The target is 6-pyruvoyltetrahydropterin synthase from Triparma. Its site consists of an exposed beta strand, neighbouring loops and a helix bearing hydrophobic and positively charged side chains.

Target sequence: MSTLPSPLGFSVLVHSSSFKFNLAHFVTYHTFRERLHGHNYTLSLELFGPSISSDGYVIDFGDVKKVCRSVCKEINEHVIIPEKSDCLDIRPLPSKPDHIILTCEDESIFVFPKDDCYFAPIAHSTVEEISLMLYGKILEGLGAKNLVKRGIEKIKISLSEAPGQESTVEIPVEEVSKQERSGGDELGIR

Starting minibinder, 64 residues: GFTIKLIDDDELIVEGDDPDLLRRLRRILDEATAEDPDAEMDRIGNEVHRRILKDQRARAAAAQ

Here is the predicted structure of the unmutated complex.
Amino acid sequence: MSTLPSPLGFSVLVHSSSFKFNLAHFVTYHTFRERLHGHNYTLSLELFGPSISSDGYVIDFGDVKKVCRSVCKEINEHVIIPEKSDCLDIRPLPSKPDHIILTCEDESIFVFPKDDCYFAPIAHSTVEEISLMLYGKILEGLGAKNLVKRGIEKIKISLSEAPGQESTVEIPVEEVSKQERSGGDELGIR
Amino acid sequence: GFTIKLIDDDELIVEGDDPDLLRRLRRILDEATAEDPDAEMDRIGNEVHRRILKDQRARAAAAQ
Repeated sequence: MSTLPSPLGFSVLVHSSSFKFNLAHFVTYHTFRERLHGHNYTLSLELFGPSISSDGYVIDFGDVKKVCRSVCKEINEHVIIPEKSDCLDIRPLPSKPDHIILTCEDESIFVFPKDDCYFAPIAHSTVEEISLMLYGKILEGLGAKNLVKRGIEKIKISLSEAPGQESTVEIPVEEVSKQERSGGDELGIR
Repeated sequence: GFTIKLIDDDELIVEGDDPDLLRRLRRILDEATAEDPDAEMDRIGNEVHRRILKDQRARAAAAQ
């Protein structure tokens, strides 16, 4: 267990009632599928750094606020589709190219307008994997190099899918920098 | 350690685990807010953050 310097340092926490989005989804694994349902999610972000040897302030609250709102707005009001699932067959509907058809292992079929879907690079639409996806988007928006330059060592994302149910992801910034990749071009359904 | 929280664009909270530190943080918050009472809360938060880091550096230097 690595001891983080942040217990002796500082953190910046940003939360707003506007950091919210709703998704429809179902989680599916081999031999298991939830029924389609929805959640109203809320998001909080906390950034950690050391308290000494820093030059100036660490992060701009306005920038953090803008990025969090933008990420929430991007995914809000969609059916989230886990593109990396090994339990879903995801295809364009042949006669209606602006729709998709999902075929599940239990042979259940869903058809949605493509524009109602958010295609996510995740295997399961669990709060944990959604949190990691949001982490990547927030890091891209704030800039991993900018965060490192400002002394941010760790980021904590708290994502709630229901009152009293909260999932937290904490990732060291160095590990986050490894997730930045050129080319967002992947084979996927448009 | 300490935390600066910006809640709902209109609530800025400072927290710390040391009573002396917390008093200094609250003083910094009150002073920054009073200097520019019409400023957006995220701008006040940025200024509070800068002053807290300056205070921490000054304390570290004085302890030498």

Every structure and outcome here is a prediction, with no measured affinity behind it. The binder's first strand pairs with the target from Gly9 to His15, and its second helix lies alongside. Each design modifies the template, meaning the best design so far.

Problem: Binder Arg50, in the second helix, has no stable target contact. What does R50V do?

Solution: It ranks far worse and is dropped. No reliable binding position emerges. The contacts do not explain this, though valine, which branches close to the backbone, may weaken the helix.

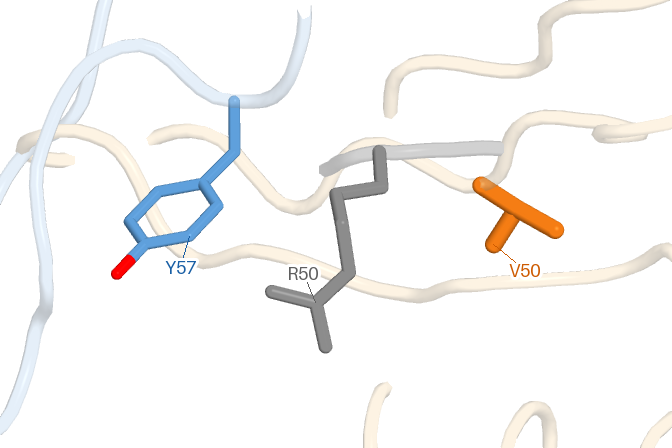
R50V is overlaid on the template's pose near target Tyr57, with the old side chain gray, the new orange and the target blue. Here and below, any dashes link polar atoms that lie close in one sampled model; the discussion ignores those that don't recur across predictions.

Problem: Binder Asp8 hydrogen-bonds to target His15 and Ser17, Asp9 forms salt bridges with target Lys65 and Arg69, and Arg57 bonds to the backbone of target Ser54. How do D8P, D9N and R57K fare together?

Solution: They are predicted to impair binding greatly, and the template stays. The binder's placement becomes uncertain. Losing two acidic loop residues may matter, but the three effects cannot be separated here.

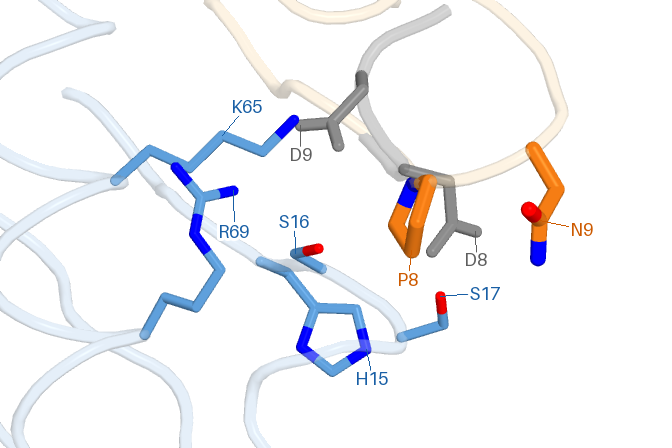
D8P and D9N appear with target His15, Ser16, Ser17, Lys65 and Arg69.

Problem: Binder Ile4 pairs its backbone with target Ser11 and Leu13 and rests against Phe61. What follows from I4A?

Solution: The design ranks far worse and is discarded. It has no dependable bound arrangement, probably because alanine is too small to fill the space beside target Phe61.

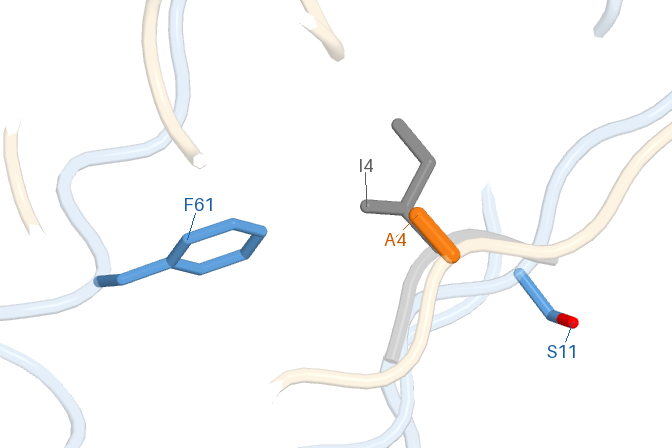
I4A is shown with target Ser11 and Phe61.

Problem: Binder Lys54, in the second helix, makes no lasting target contact. Does K54A matter?

Solution: It ranks better and enters the template. Ala54 makes no lasting contact either, so the gain may reflect alanine's preference for helices.

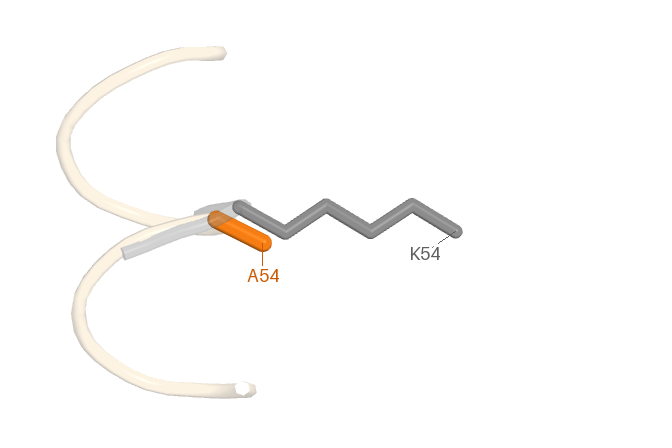
K54A is shown with no target residue close enough to draw.

Problem: Binder Asp36 sits in a loop without steady target contact, while helical His49 touches target Phe10 and Val58. What happens with D36R and H49L?

Solution: The pair is predicted to improve binding, and both are kept. Leu49 adds target Val12 to those contacts, Arg36 stays unengaged, and binder Gly1 gains a backbone bond to target Pro7. Leucine plausibly suits this hydrophobic patch, though neither substitution is tested alone.

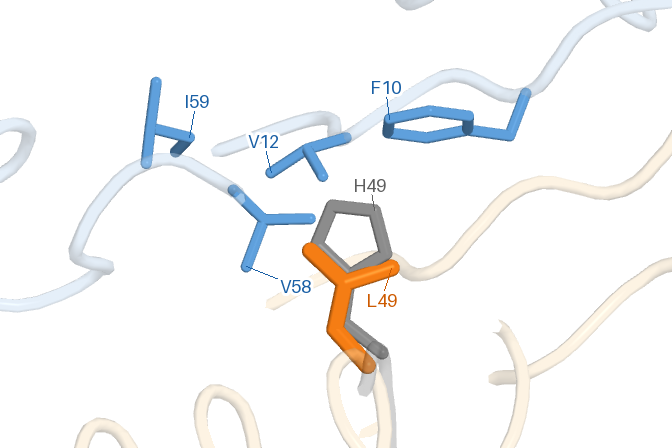
H49L appears with target Phe10, Val12, Val58 and Ile59.

Problem: In the binder, Ile4 touches target Phe61, Gln56 touches target Ile52, and Arg43 has no regular target partner. What comes of I4L in the strand with R43V and Q56M in the second helix?

Solution: This design ranks better and becomes the template. Leu4 and Met56 keep their predecessors' contacts, and Val43 gains none. A closer hydrophobic fit is possible, but the contacts single out no cause.

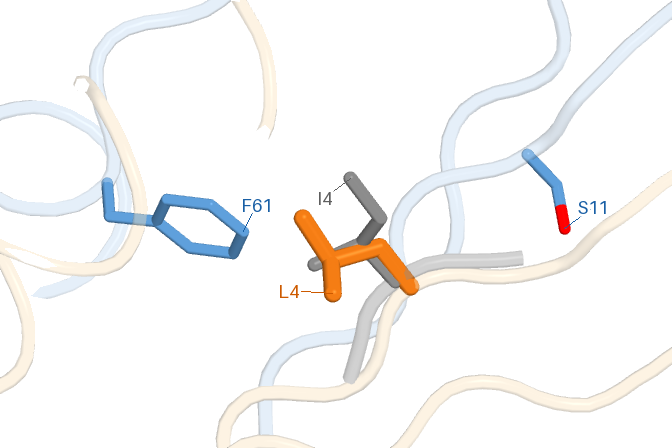
I4L is shown with target Ser11 and Phe61.

Problem: Binder Phe2 lies against target Phe10 and pairs its backbone with Ser11. How does F2S rank?

Solution: It ranks worse, so Phe2 stays. Ser2 makes backbone bonds to target Gly9 and Ser11 but leaves Phe10, which binder Leu49 and Ile52 now touch. These contacts apparently cannot replace the aromatic ring.

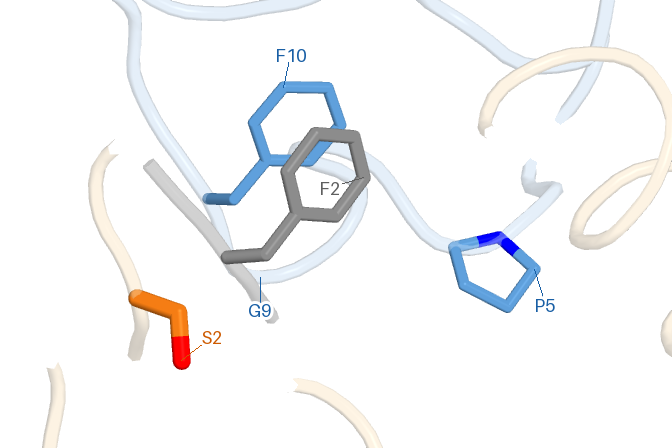
F2S appears with target Pro5, Gly9 and Phe10.

Problem: Binder Asp8 touches target Ser16 and hydrogen-bonds to the backbones of His15 and Ser17. What does D8P do alone?

Solution: It is predicted to impair binding severely and is rejected. Pro8 holds none of those contacts, probably because proline lacks both a backbone amide hydrogen and a polar side chain. This substitution could by itself account for the earlier result with D9N and R57K.

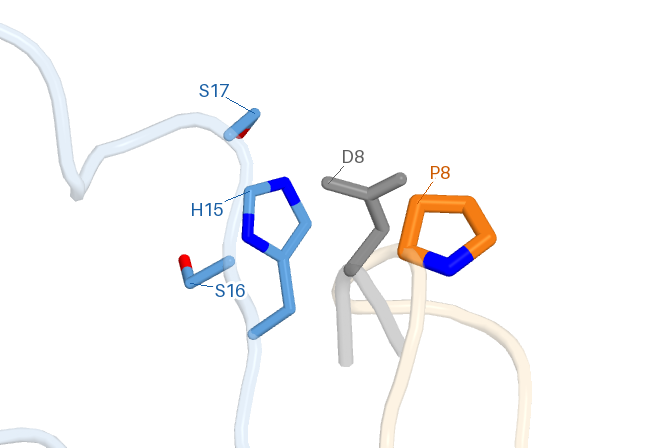
D8P is shown with target His15, Ser16 and Ser17.

Problem: In the binder, Gly1 bonds to target Pro7, strand residue Leu6 touches target Phe61, and helical Leu53 touches target Ile52. What is the effect of G1H, L6Q and L53Y?

Solution: Together they rank worse, and none is kept. His1 only grazes target Gly9, Gln6 adds a hydrogen bond to target Lys65, and Tyr53 meets target Pro50, Ser51, Gly56 and Tyr57. Placing polar glutamine beside target Phe61 may be costly, though any of the three could be responsible.

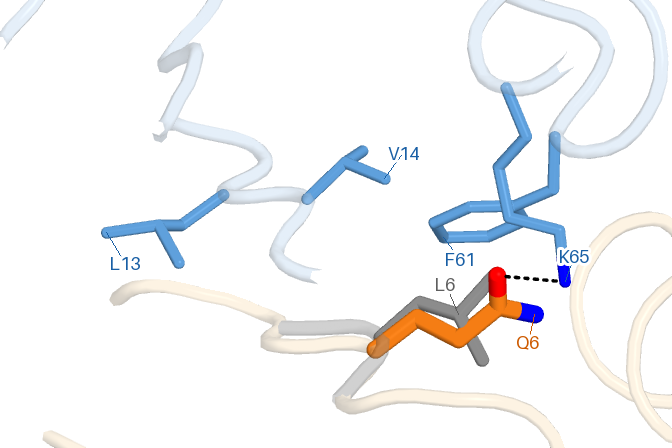
L6Q appears with target Leu13, Val14, Phe61 and Lys65.

Problem: Besides touching target Phe61, binder Leu6 pairs its backbone with target Leu13 and His15. What about L6W?

Solution: Tryptophan is predicted to impair binding, so leucine remains. Trp6 keeps these contacts and reaches target Lys65, while target Ile52 trades binder Leu53 for Ala60. The bulky ring may nudge the binder into a poorer fit.

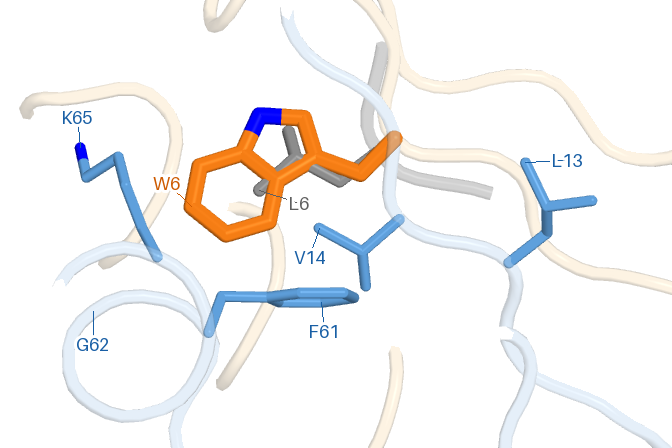
L6W is shown with target Leu13, Val14, Phe61, Gly62 and Lys65.

Problem: Binder Leu29, in the first helix, has no persistent target contact. How does L29K fare?

Solution: It ranks better and is carried forward. Lys29 does not engage the target either, but the binder shifts: Leu49 gains contact with target Phe10, Pro50 and Val58, while Met56 leaves target Ile52. The benefit seems indirect, perhaps arising from this reseating.

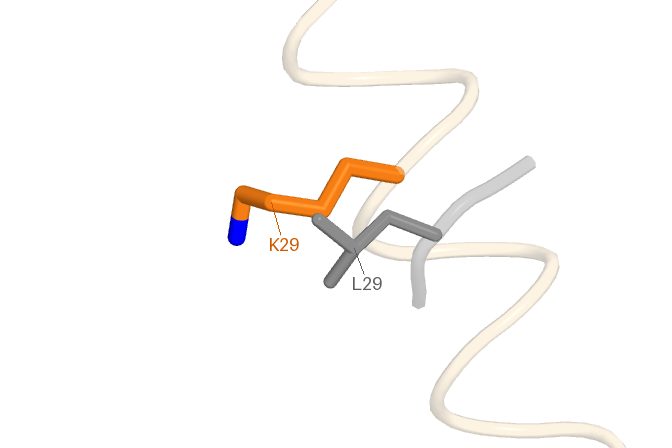
L29K appears with no target residue near enough to draw.

Problem: Binder Leu4, Asp42 and Asn46 all touch target Phe61. From the second helix, Asp42 also forms a salt bridge with target Lys65, and Asn46 hydrogen-bonds to target Asp60 and the Phe61 backbone. What do L4Y, D42Y and N46W do?

Solution: They rank far worse, leaving the template unchanged. The binder can no longer be placed with confidence. Three large rings probably crowd the site and remove polar bonds, although their individual shares are unknown.

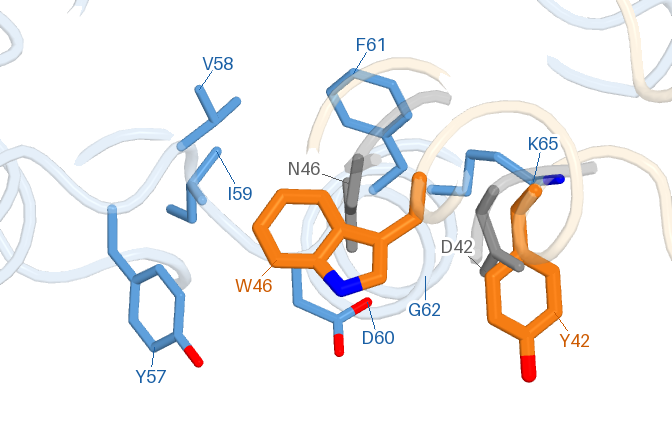
N46W and D42Y are shown with target residues including Asp60, Phe61 and Lys65.

Problem: Binder Met56 now only brushes target Phe10. What results from M56I?

Solution: The design ranks worse, and methionine stays. Ile56 touches target Pro7 and binder Gln64 reaches target Leu4, but binder Leu49 loses target Phe10, Pro50 and Phe61. Peripheral contacts seem a poor exchange for central ones.

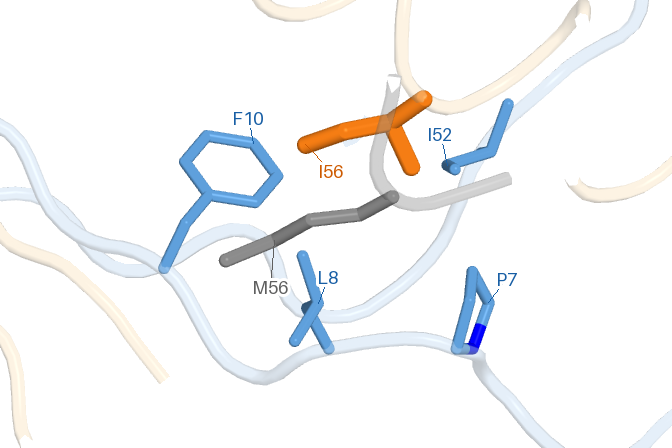
M56I appears with target Pro7, Leu8, Phe10 and Ile52.

Problem: In this template, binder Arg50 lies against target Ile52 and Val58. How does R50N compare?

Solution: It is predicted to impair binding and is set aside. Asn50 retains only Val58, and binder Leu49 loses target Pro50 and Phe61. Like valine, asparagine is shorter than arginine and less suited to helices, which may explain both results.

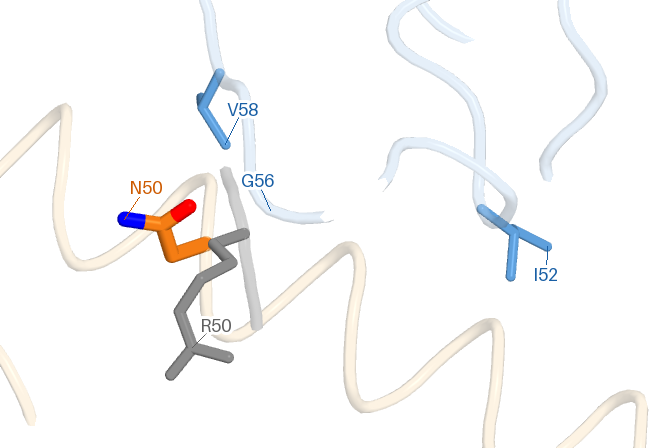
R50N is shown with target Ile52, Gly56 and Val58.

Problem: Binder Ile7 skims target Leu13 and His15, Asp9 pairs with target Lys65 and Arg69, and Arg57 lightly contacts target Ile52. What happens with I7M, D9A and R57G?

Solution: The combination ranks far worse and is not adopted. Met7 rests on target His15, but Ala9 makes no salt bridges, binder Asp8 loses its backbone bond to His15, and binder Leu49 loses target Pro50 and Phe61. The missing charge is a plausible cause, though glycine may also loosen the helix.

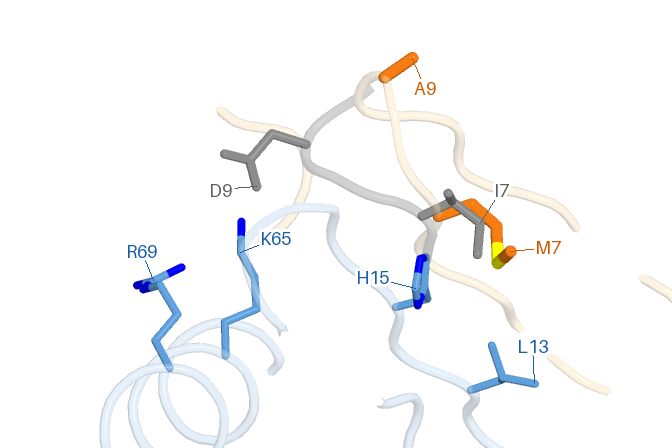
I7M and D9A appear with target Leu13, His15, Lys65 and Arg69.

The best design is the template reached with L29K, which also carries I4L, D36R, R43V, H49L, K54A and Q56M. It ranks far better than the start, and its interface is predicted with confidence.

Final sequence: GFTLKLIDDDELIVEGDDPDLLRRLRRIKDEATAERPDAEMDVIGNEVLRRILADMRARAAAAQ

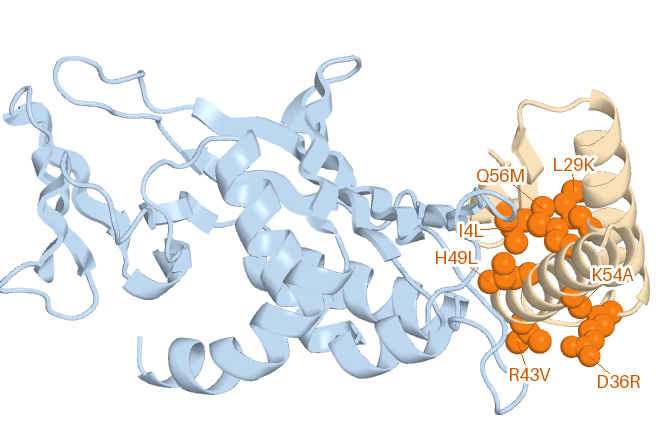
The whole final complex shows the target in pale blue and the binder in pale orange, with side chains that differ from the start as orange spheres.

Against this target, the predictions favor a binder strand that pairs with target Gly9, Ser11, Leu13 and His15. That strand does best with an aromatic ring at position 2 for target Phe10 and medium-sized hydrophobic residues at 4 and 6 for target Phe61. On the second helix, they favor leucine at 49 for the patch around target Phe10, Val12 and Val58, supported by binder Ile52 and Leu53, with long, helix-friendly side chains at 50 and 56.

The favored designs also keep their polar contacts: binder Asp8 with target His15 to Ser17, binder Asp9 with target Lys65 and Arg69, binder Asp42 with target Lys65, and binder Asn46 with target Asp60. Evidence for positions 9, 42 and 46 comes only from combined substitutions. The predictions argue against proline at 8, small residues at 2 or 4, shortening Arg50, and bulky rings around target Phe61. They also suggest looking beyond the contact surface, where K54A and L29K each improve the ranking.